Editing a minibinder against the sulfate transporter/anti sigma-factor antagonist sTAs

The starting design was a 74-residue helical minibinder, modelled against sTAs from Rhodospirillales, whose sequence here may represent a single domain.

Target: MARAPTVVIGFTGAATIRQADDIARQLKQALESSDRIEVDCSGLTEVDVAFIQLILAACKSAEAAGKVLSLSAPAGGALLEILTICGAQDGSRAQFWLEGRTA

Starting design: MNIEEDIDELLDLVYRFVIFNEALSEEDAEELLKLAEEGDEEKFFKAYEKYTKKYGPEGNKKGVKAVEKYLEEN

Co-folded model of the target and the binder:
């Protein structure tokens, strides 16, 4: 039984409250279309707490649906800065953020 | 539970600052709520950014913890 292809969502530039609608839309579309989703945050230059909150919601939704959501790589750059500020590296999903892809 | 409903519900809460309001004073939270309801996106975004900076690491940390708790309960 062939596994569905991995869908990659690339976020570049700013991922903040200003982009929240578009981010949510992309997450929903990816989760509806595949069982394996990778989020590529390497192009982000500005990130705020809204992005973190939306990704956490997507992680919960993926788990509930039996899907795998992961970062393409461990958090770095602007993403790691906001995670450190928010204390998310010590939160319930620290491995998701700090280990990246686990498959 | 529906993937679209989970993410849409959180997005609505983020725009209404319910999750973020544990860090905000009552007055600041009321301002953000009014701006969200008025539909002037630029005013809302500027206020959101102002309060995110004003309350700094503690506010952002509380905002993430509030979402984690909300998602565990719902």

The binder's first helix lay along the target's helical face, with I7, L10 and L11 against a largely nonpolar strip including target A24, L27, L54, A57 and A58. Its third helix met the target loop residues I17 and R18, and its fourth reached target V49, Q53, L56, I85 and C86. All structures, and all gains, losses and ties in binding, were computed rather than measured. Each trial applied edits to the running best, initially the starting design.

In trial 1, there was reason to expect I3F/I7H/F20M/K61Q to weaken binding. Binder I3 had rested against target L31, S61, A65 and K67, and I7 against A24, L27, K28 and A58. Neither replacement kept a steady contact, suggesting that rings fitted poorly where branched aliphatic side chains had sat. Binder Q61 still touched target C86. The edits were dropped.

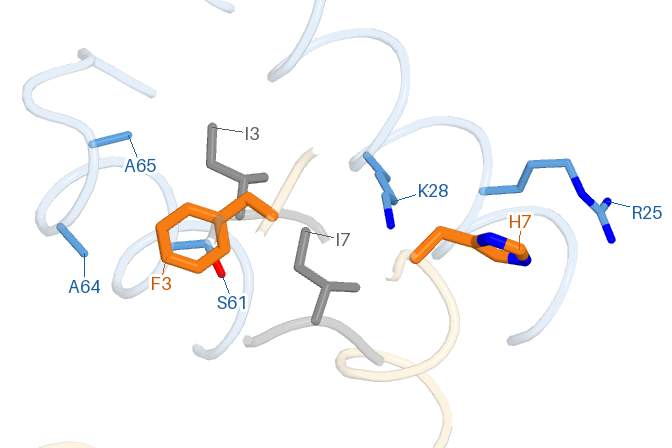
Binder I7H and I3F near target K28, S61 and A65, with the old binder overlaid on the new pose, old side chains gray, new ones orange and target residues blue. The close-ups each come from a single predicted structure, whose polar contacts are dashed; the discussion ignores those that don't recur across predictions.

The D6H/L10V variant of trial 2 was predicted to bind better. Binder position 6 traded a hydrogen bond to target S61 for packing against K60, while the smaller V10 kept leucine's contacts with target Q53 and A57. A shorter side chain may have suited that flat, alanine-rich surface, though neither edit was tested alone. This became the running best.

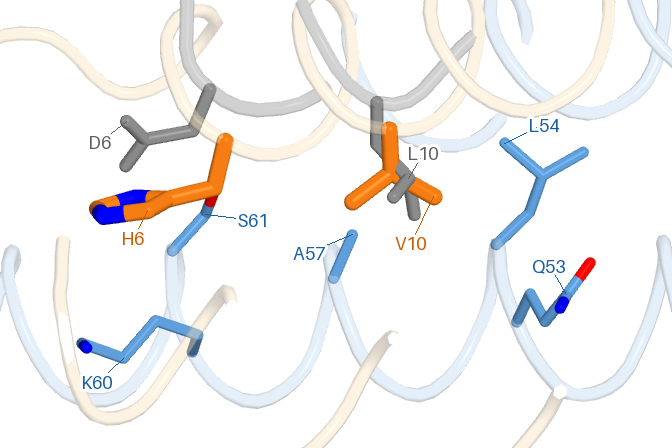
Binder L10V and D6H beside target Q53, A57, K60 and S61.

In trial 3, F20W/F45Y/E49L/E68D was predicted to make association far less favorable. The complex could not be modelled reliably, so the new contacts were unknown. Leucine could not have kept the salt bridge from binder E49 to target R18, one possible cost. The variant was set aside.

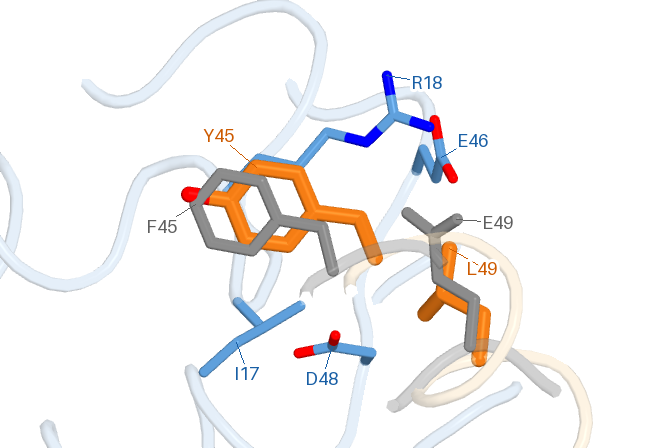
Binder F45Y and E49L near target I17 and R18.

With I7Y/F45Y in trial 4, the modelled binder fell far short of the running best. Binder Y45 touched target I17 and R18 as phenylalanine had. Y7 gained target L31 but lost A57, and binder I3 came away from target L31 and A65. The bulky ring may have displaced its neighbor, and the pair was discarded.

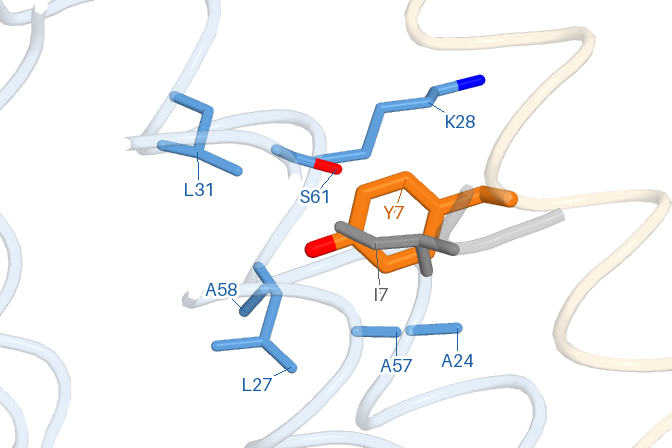
Binder I7Y among target A24, L27, K28, L31 and A58.

In trial 5, M1W/I7M/F45E/N74Y seemed, by prediction, highly unfavorable to binding and was not kept. No dependable pose emerged. Glutamate at binder 45 removed a ring that had covered target I17, plausibly a poor exchange beside a nonpolar side chain, but the other edits could also have contributed.

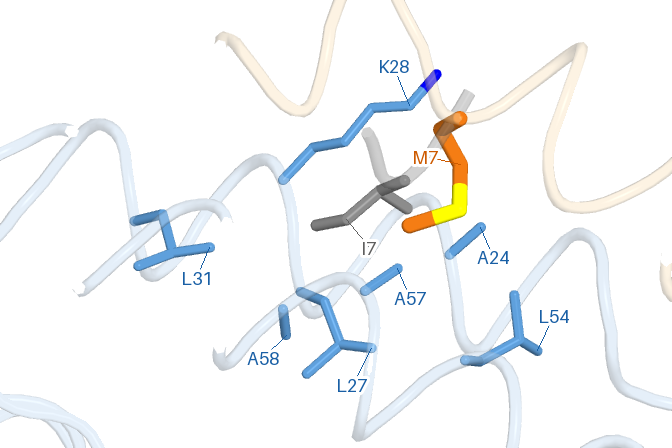
Binder I7M near target A24, L27, A57 and A58.

When trial 6 introduced E4Y/Y48L, the computed verdict was a large impairment. Binder Y4 replaced a like-charge pairing with target E32 by a hydrogen bond, which looked helpful. L48 still touched target I17, but binder F44 no longer did. A loosened aromatic cluster around I17 may have outweighed the new bond. Both edits were dropped.

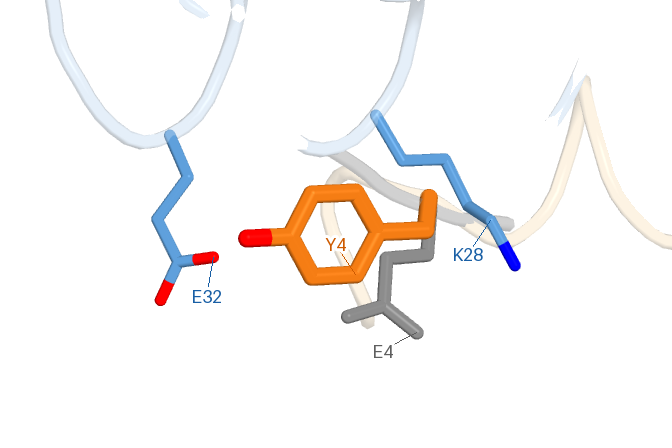
Binder E4Y beside target K28 and E32.

In trial 7, I3L/K61D was expected to weaken binding. Binder L3 kept target L31 and the backbone hydrogen bond to S61, but exchanged A65 for E32 and K67. The short D61 retained target C86 and lost I85, perhaps because it lacked lysine's long hydrocarbon stem. The running best stood.

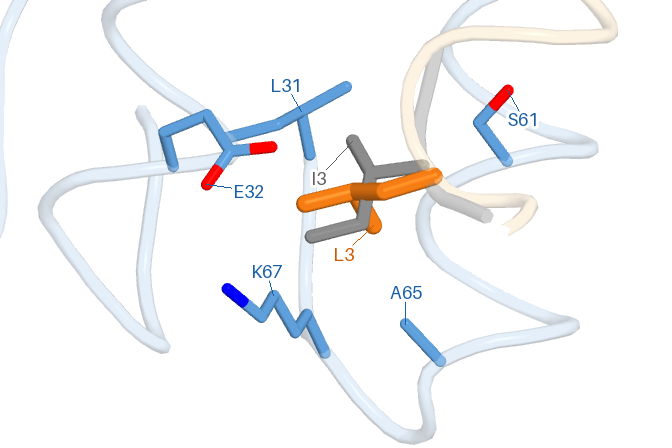
Binder I3L among target L31, E32, S61, A65 and K67.

Trial 8's E4S/V18G/N60M variant bound better in the prediction. Binder S4 hydrogen-bonded to target E32, removing glutamate's likely repulsion. M60 added target I82 to the existing I85 contact, as might be expected of a flexible, nonpolar side chain beside isoleucines. Position 18 made no steady contact before or after. No edit could be credited alone, and all were carried forward.

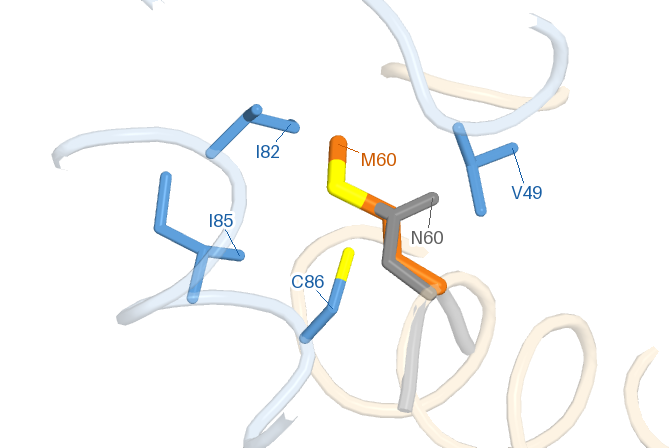
Binder N60M near target V49, I82, I85 and C86.

In trial 9, the target was predicted to associate with the I7L/F45D/E68S/L71F variant far less readily than with the running best. No trustworthy pose was available to explain why. The edits again put an acid beside target I17, and removed the binder glutamate that had hydrogen-bonded to the backbone of target S92. None was retained.

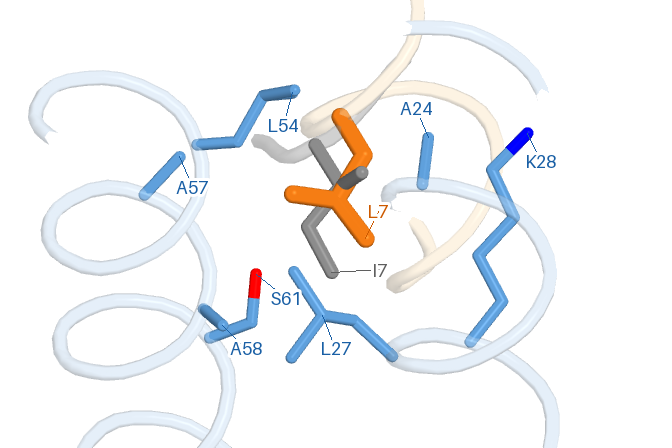
Binder I7L near target A24, L27, A57 and A58.

Carrying S4L/F45W/Y48L in trial 10, the binder was predicted to underperform the running best by a wide margin. Its placement was too uncertain to read contacts from. Leucine could not have supplied the hydrogen bond from binder S4 to target E32, and the other edits both altered rings that had lain against target I17. The set was rejected.

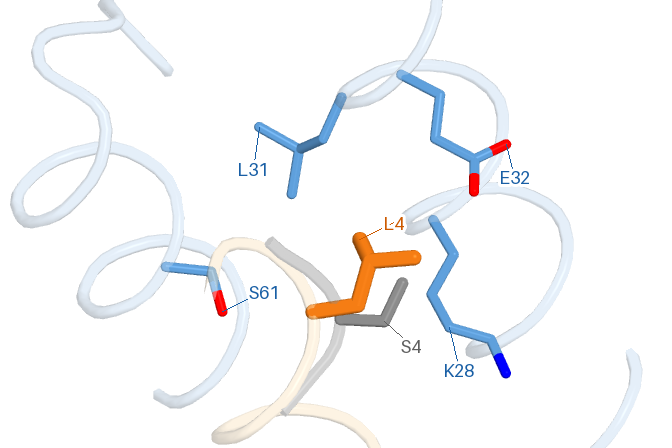
Binder S4L near target K28 and E32.

In trial 11, N21S/F45Y/K46E seemed inconsequential for predicted binding. Binder E46 removed a positive charge near target R18 but only grazed it, and position 21 remained out of steady contact. Y45 preserved the packing on target I17 and R18, suggesting that tyrosine was tolerated and that I7Y had been the likelier problem in trial 4. The running best was unchanged.

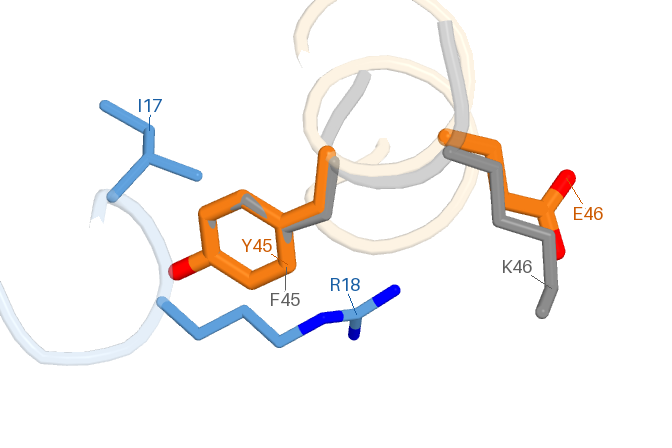
Binder F45Y and K46E beside target I17 and R18.

For F45M/E68Y/E72Y in trial 12, the predicted result was severe impairment, without a reliable pose. Loss of the ring at binder 45, or of E68's hydrogen bond to target S92, might have been responsible, but the effects could not be separated. The edits were abandoned.

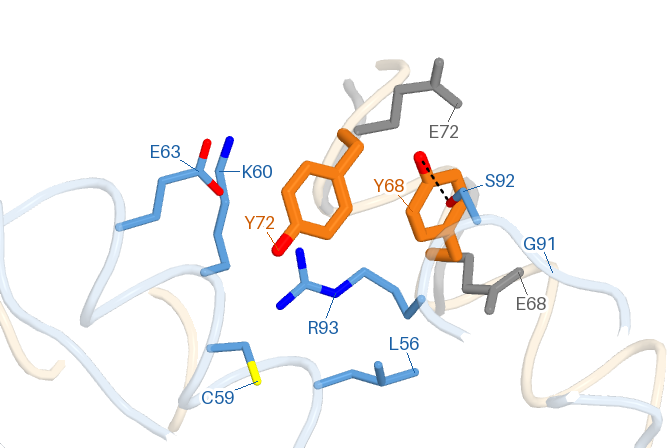
Binder E72Y and E68Y near target L56, K60, G91 and S92.

Trial 13 gave reason to expect that I7M/V14F/N74G would make binding weaker. Binder F14 reached beyond target Q53 to I17, A20, A50 and L54. However, M7 lost target A24, and binder Y15 lost its packing and hydrogen bond with target D21. The new ring may have won contacts at a neighbor's expense, and the variant was not adopted.

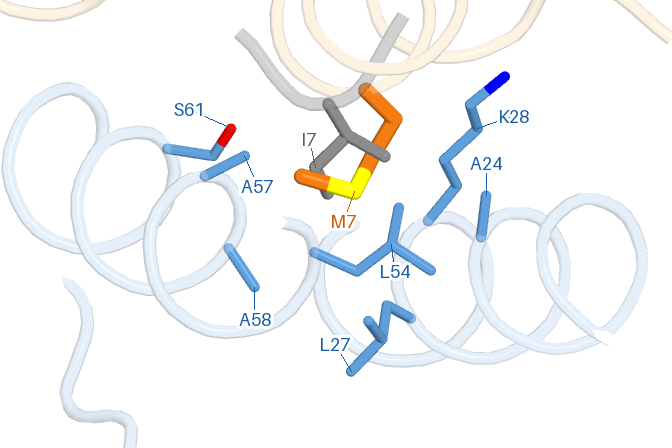
Binder I7M among target A24, L27, K28, A57 and A58.

The I3W/I7M/E72P variant of trial 14 was computed to bind far worse. Binder M7 kept isoleucine's partners this time, but W3 lost target A65, K67 and the backbone hydrogen bond to S61. Binder S4, H6 and V10 also lost contacts, suggesting that tryptophan had shifted the first helix. Proline may also have disturbed the end of the fourth. Nothing was carried forward.

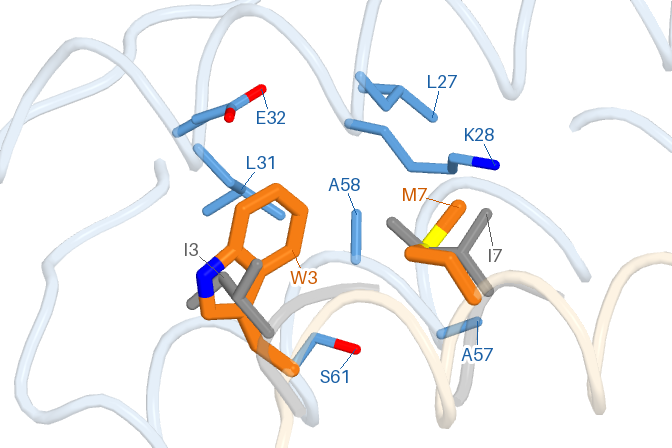
Binder I7M and I3W near target L27, K28, L31 and E32.

In trial 15, the V14M/K46E variant was predicted to associate about as readily as the running best, which stayed in place. Binder M14 added target I17, A50 and L54 to valine's Q53 contact, while E46 only brushed target R18. The contacts did not explain why the extra packing brought no gain.

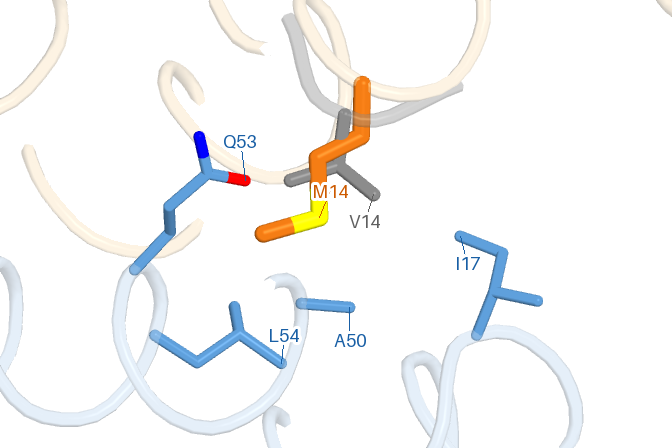
Binder V14M among target I17, A50, Q53 and L54.

With E5K/Y15K/F45Y/Y51F in trial 16, the modelled binder appeared to outbind the running best. Binder K15 replaced tyrosine's hydrogen bond to target D21 with a salt bridge while still packing against it. Y45 kept target I17 and R18, and positions 5 and 51 made no steady contact. The charge pair was the most visible explanation, though it was not isolated. This became the running best.

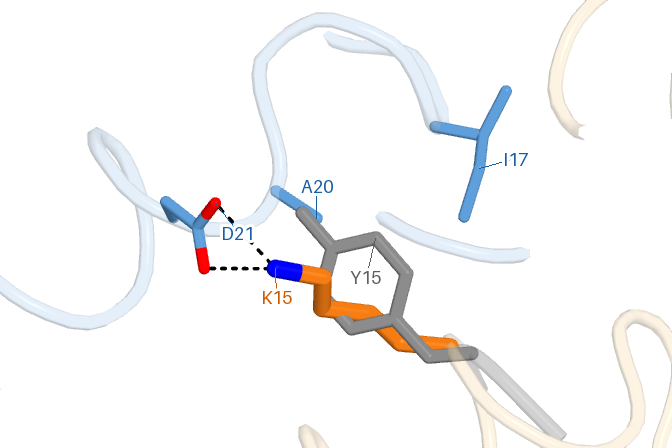
Binder Y15K near target I17, A20 and D21.

In trial 17, K46R/E49Y/L71F looked unfavorable to predicted binding. Binder F71 kept leucine's contacts with target L56, A57 and K60, and R46 made none steadily. Y49 packed against target I17 but gave up the salt bridge to R18, a plausible cost alongside binder L11's loss of target L54. The edits were dropped.

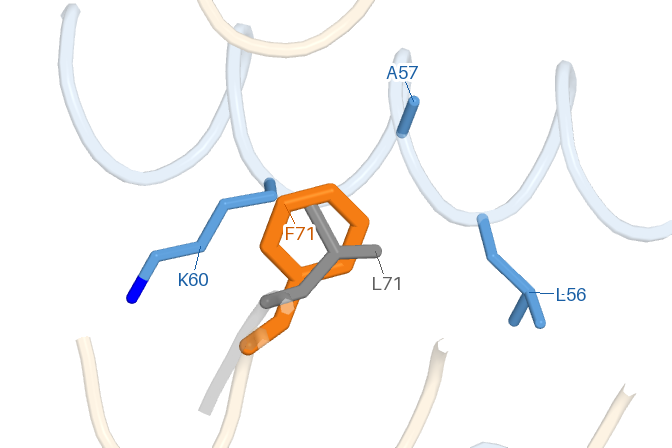
Binder L71F beside target L56, A57 and K60.

When trial 18 introduced V14M/K46E into the updated running best, the computed verdict was essentially no change. Binder M14 again spread across target I17, A50, Q53 and L54, and E46 stayed marginal to R18. Binder L11 lost packing on target A24, as did K15 on D21, perhaps offsetting any gain. The pair was not kept.

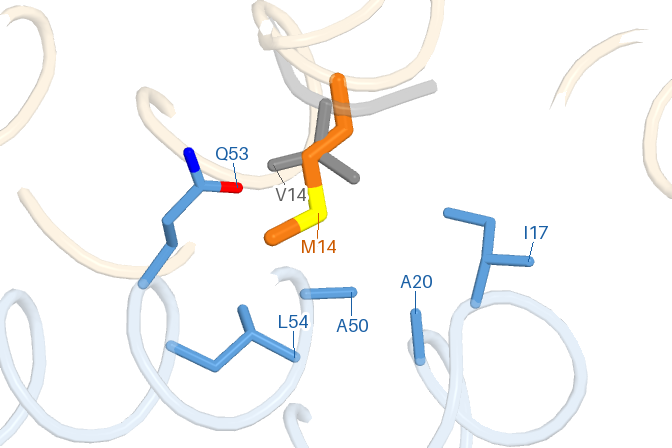
Binder V14M near target I17, A20, A50, Q53 and L54.

The best design overall came from trial 16 and combined E4S/E5K/D6H/L10V/Y15K/V18G/F45Y/Y51F/N60M. It was predicted to bind far better than the start, with a confidently modelled interface.

Final design: MNISKHIDEVLDLVKRFGIFNEALSEEDAEELLKLAEEGDEEKFYKAYEKFTKKYGPEGMKKGVKAVEKYLEEN

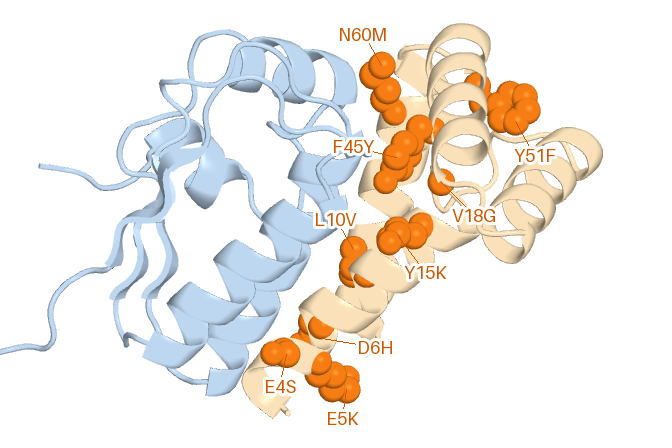
The whole final complex, with the target pale blue, the binder pale orange and side chains that differ from the start shown as orange spheres.

Although edits were always tested in groups, the predictions favored a consistent pattern. The binder's first helix fitted the target's nonpolar strip, from L31 across A24, L27, A57 and A58 to L54, best with compact aliphatic side chains: I3, I7, V10 and L11, with H6 alongside target K60. The third helix did best with aromatic F44, Y48 and either F45 or Y45 around target I17. On the fourth, nonpolar M60, V64 and L71 covered target V49, I82, I52, C86 and L56.

Around that packing, the predictions favored complementary charges: binder D8 opposite target K28, K15 opposite D21, and E42 and E49 opposite R18, with a small neutral serine at binder 4 near target E32. They argued against rings at binder 3 or 7, acids or other substantial changes at 45, leucine at 48, and giving up the glutamate at 49 or 68. Enlarging position 14 added contacts without a predicted benefit.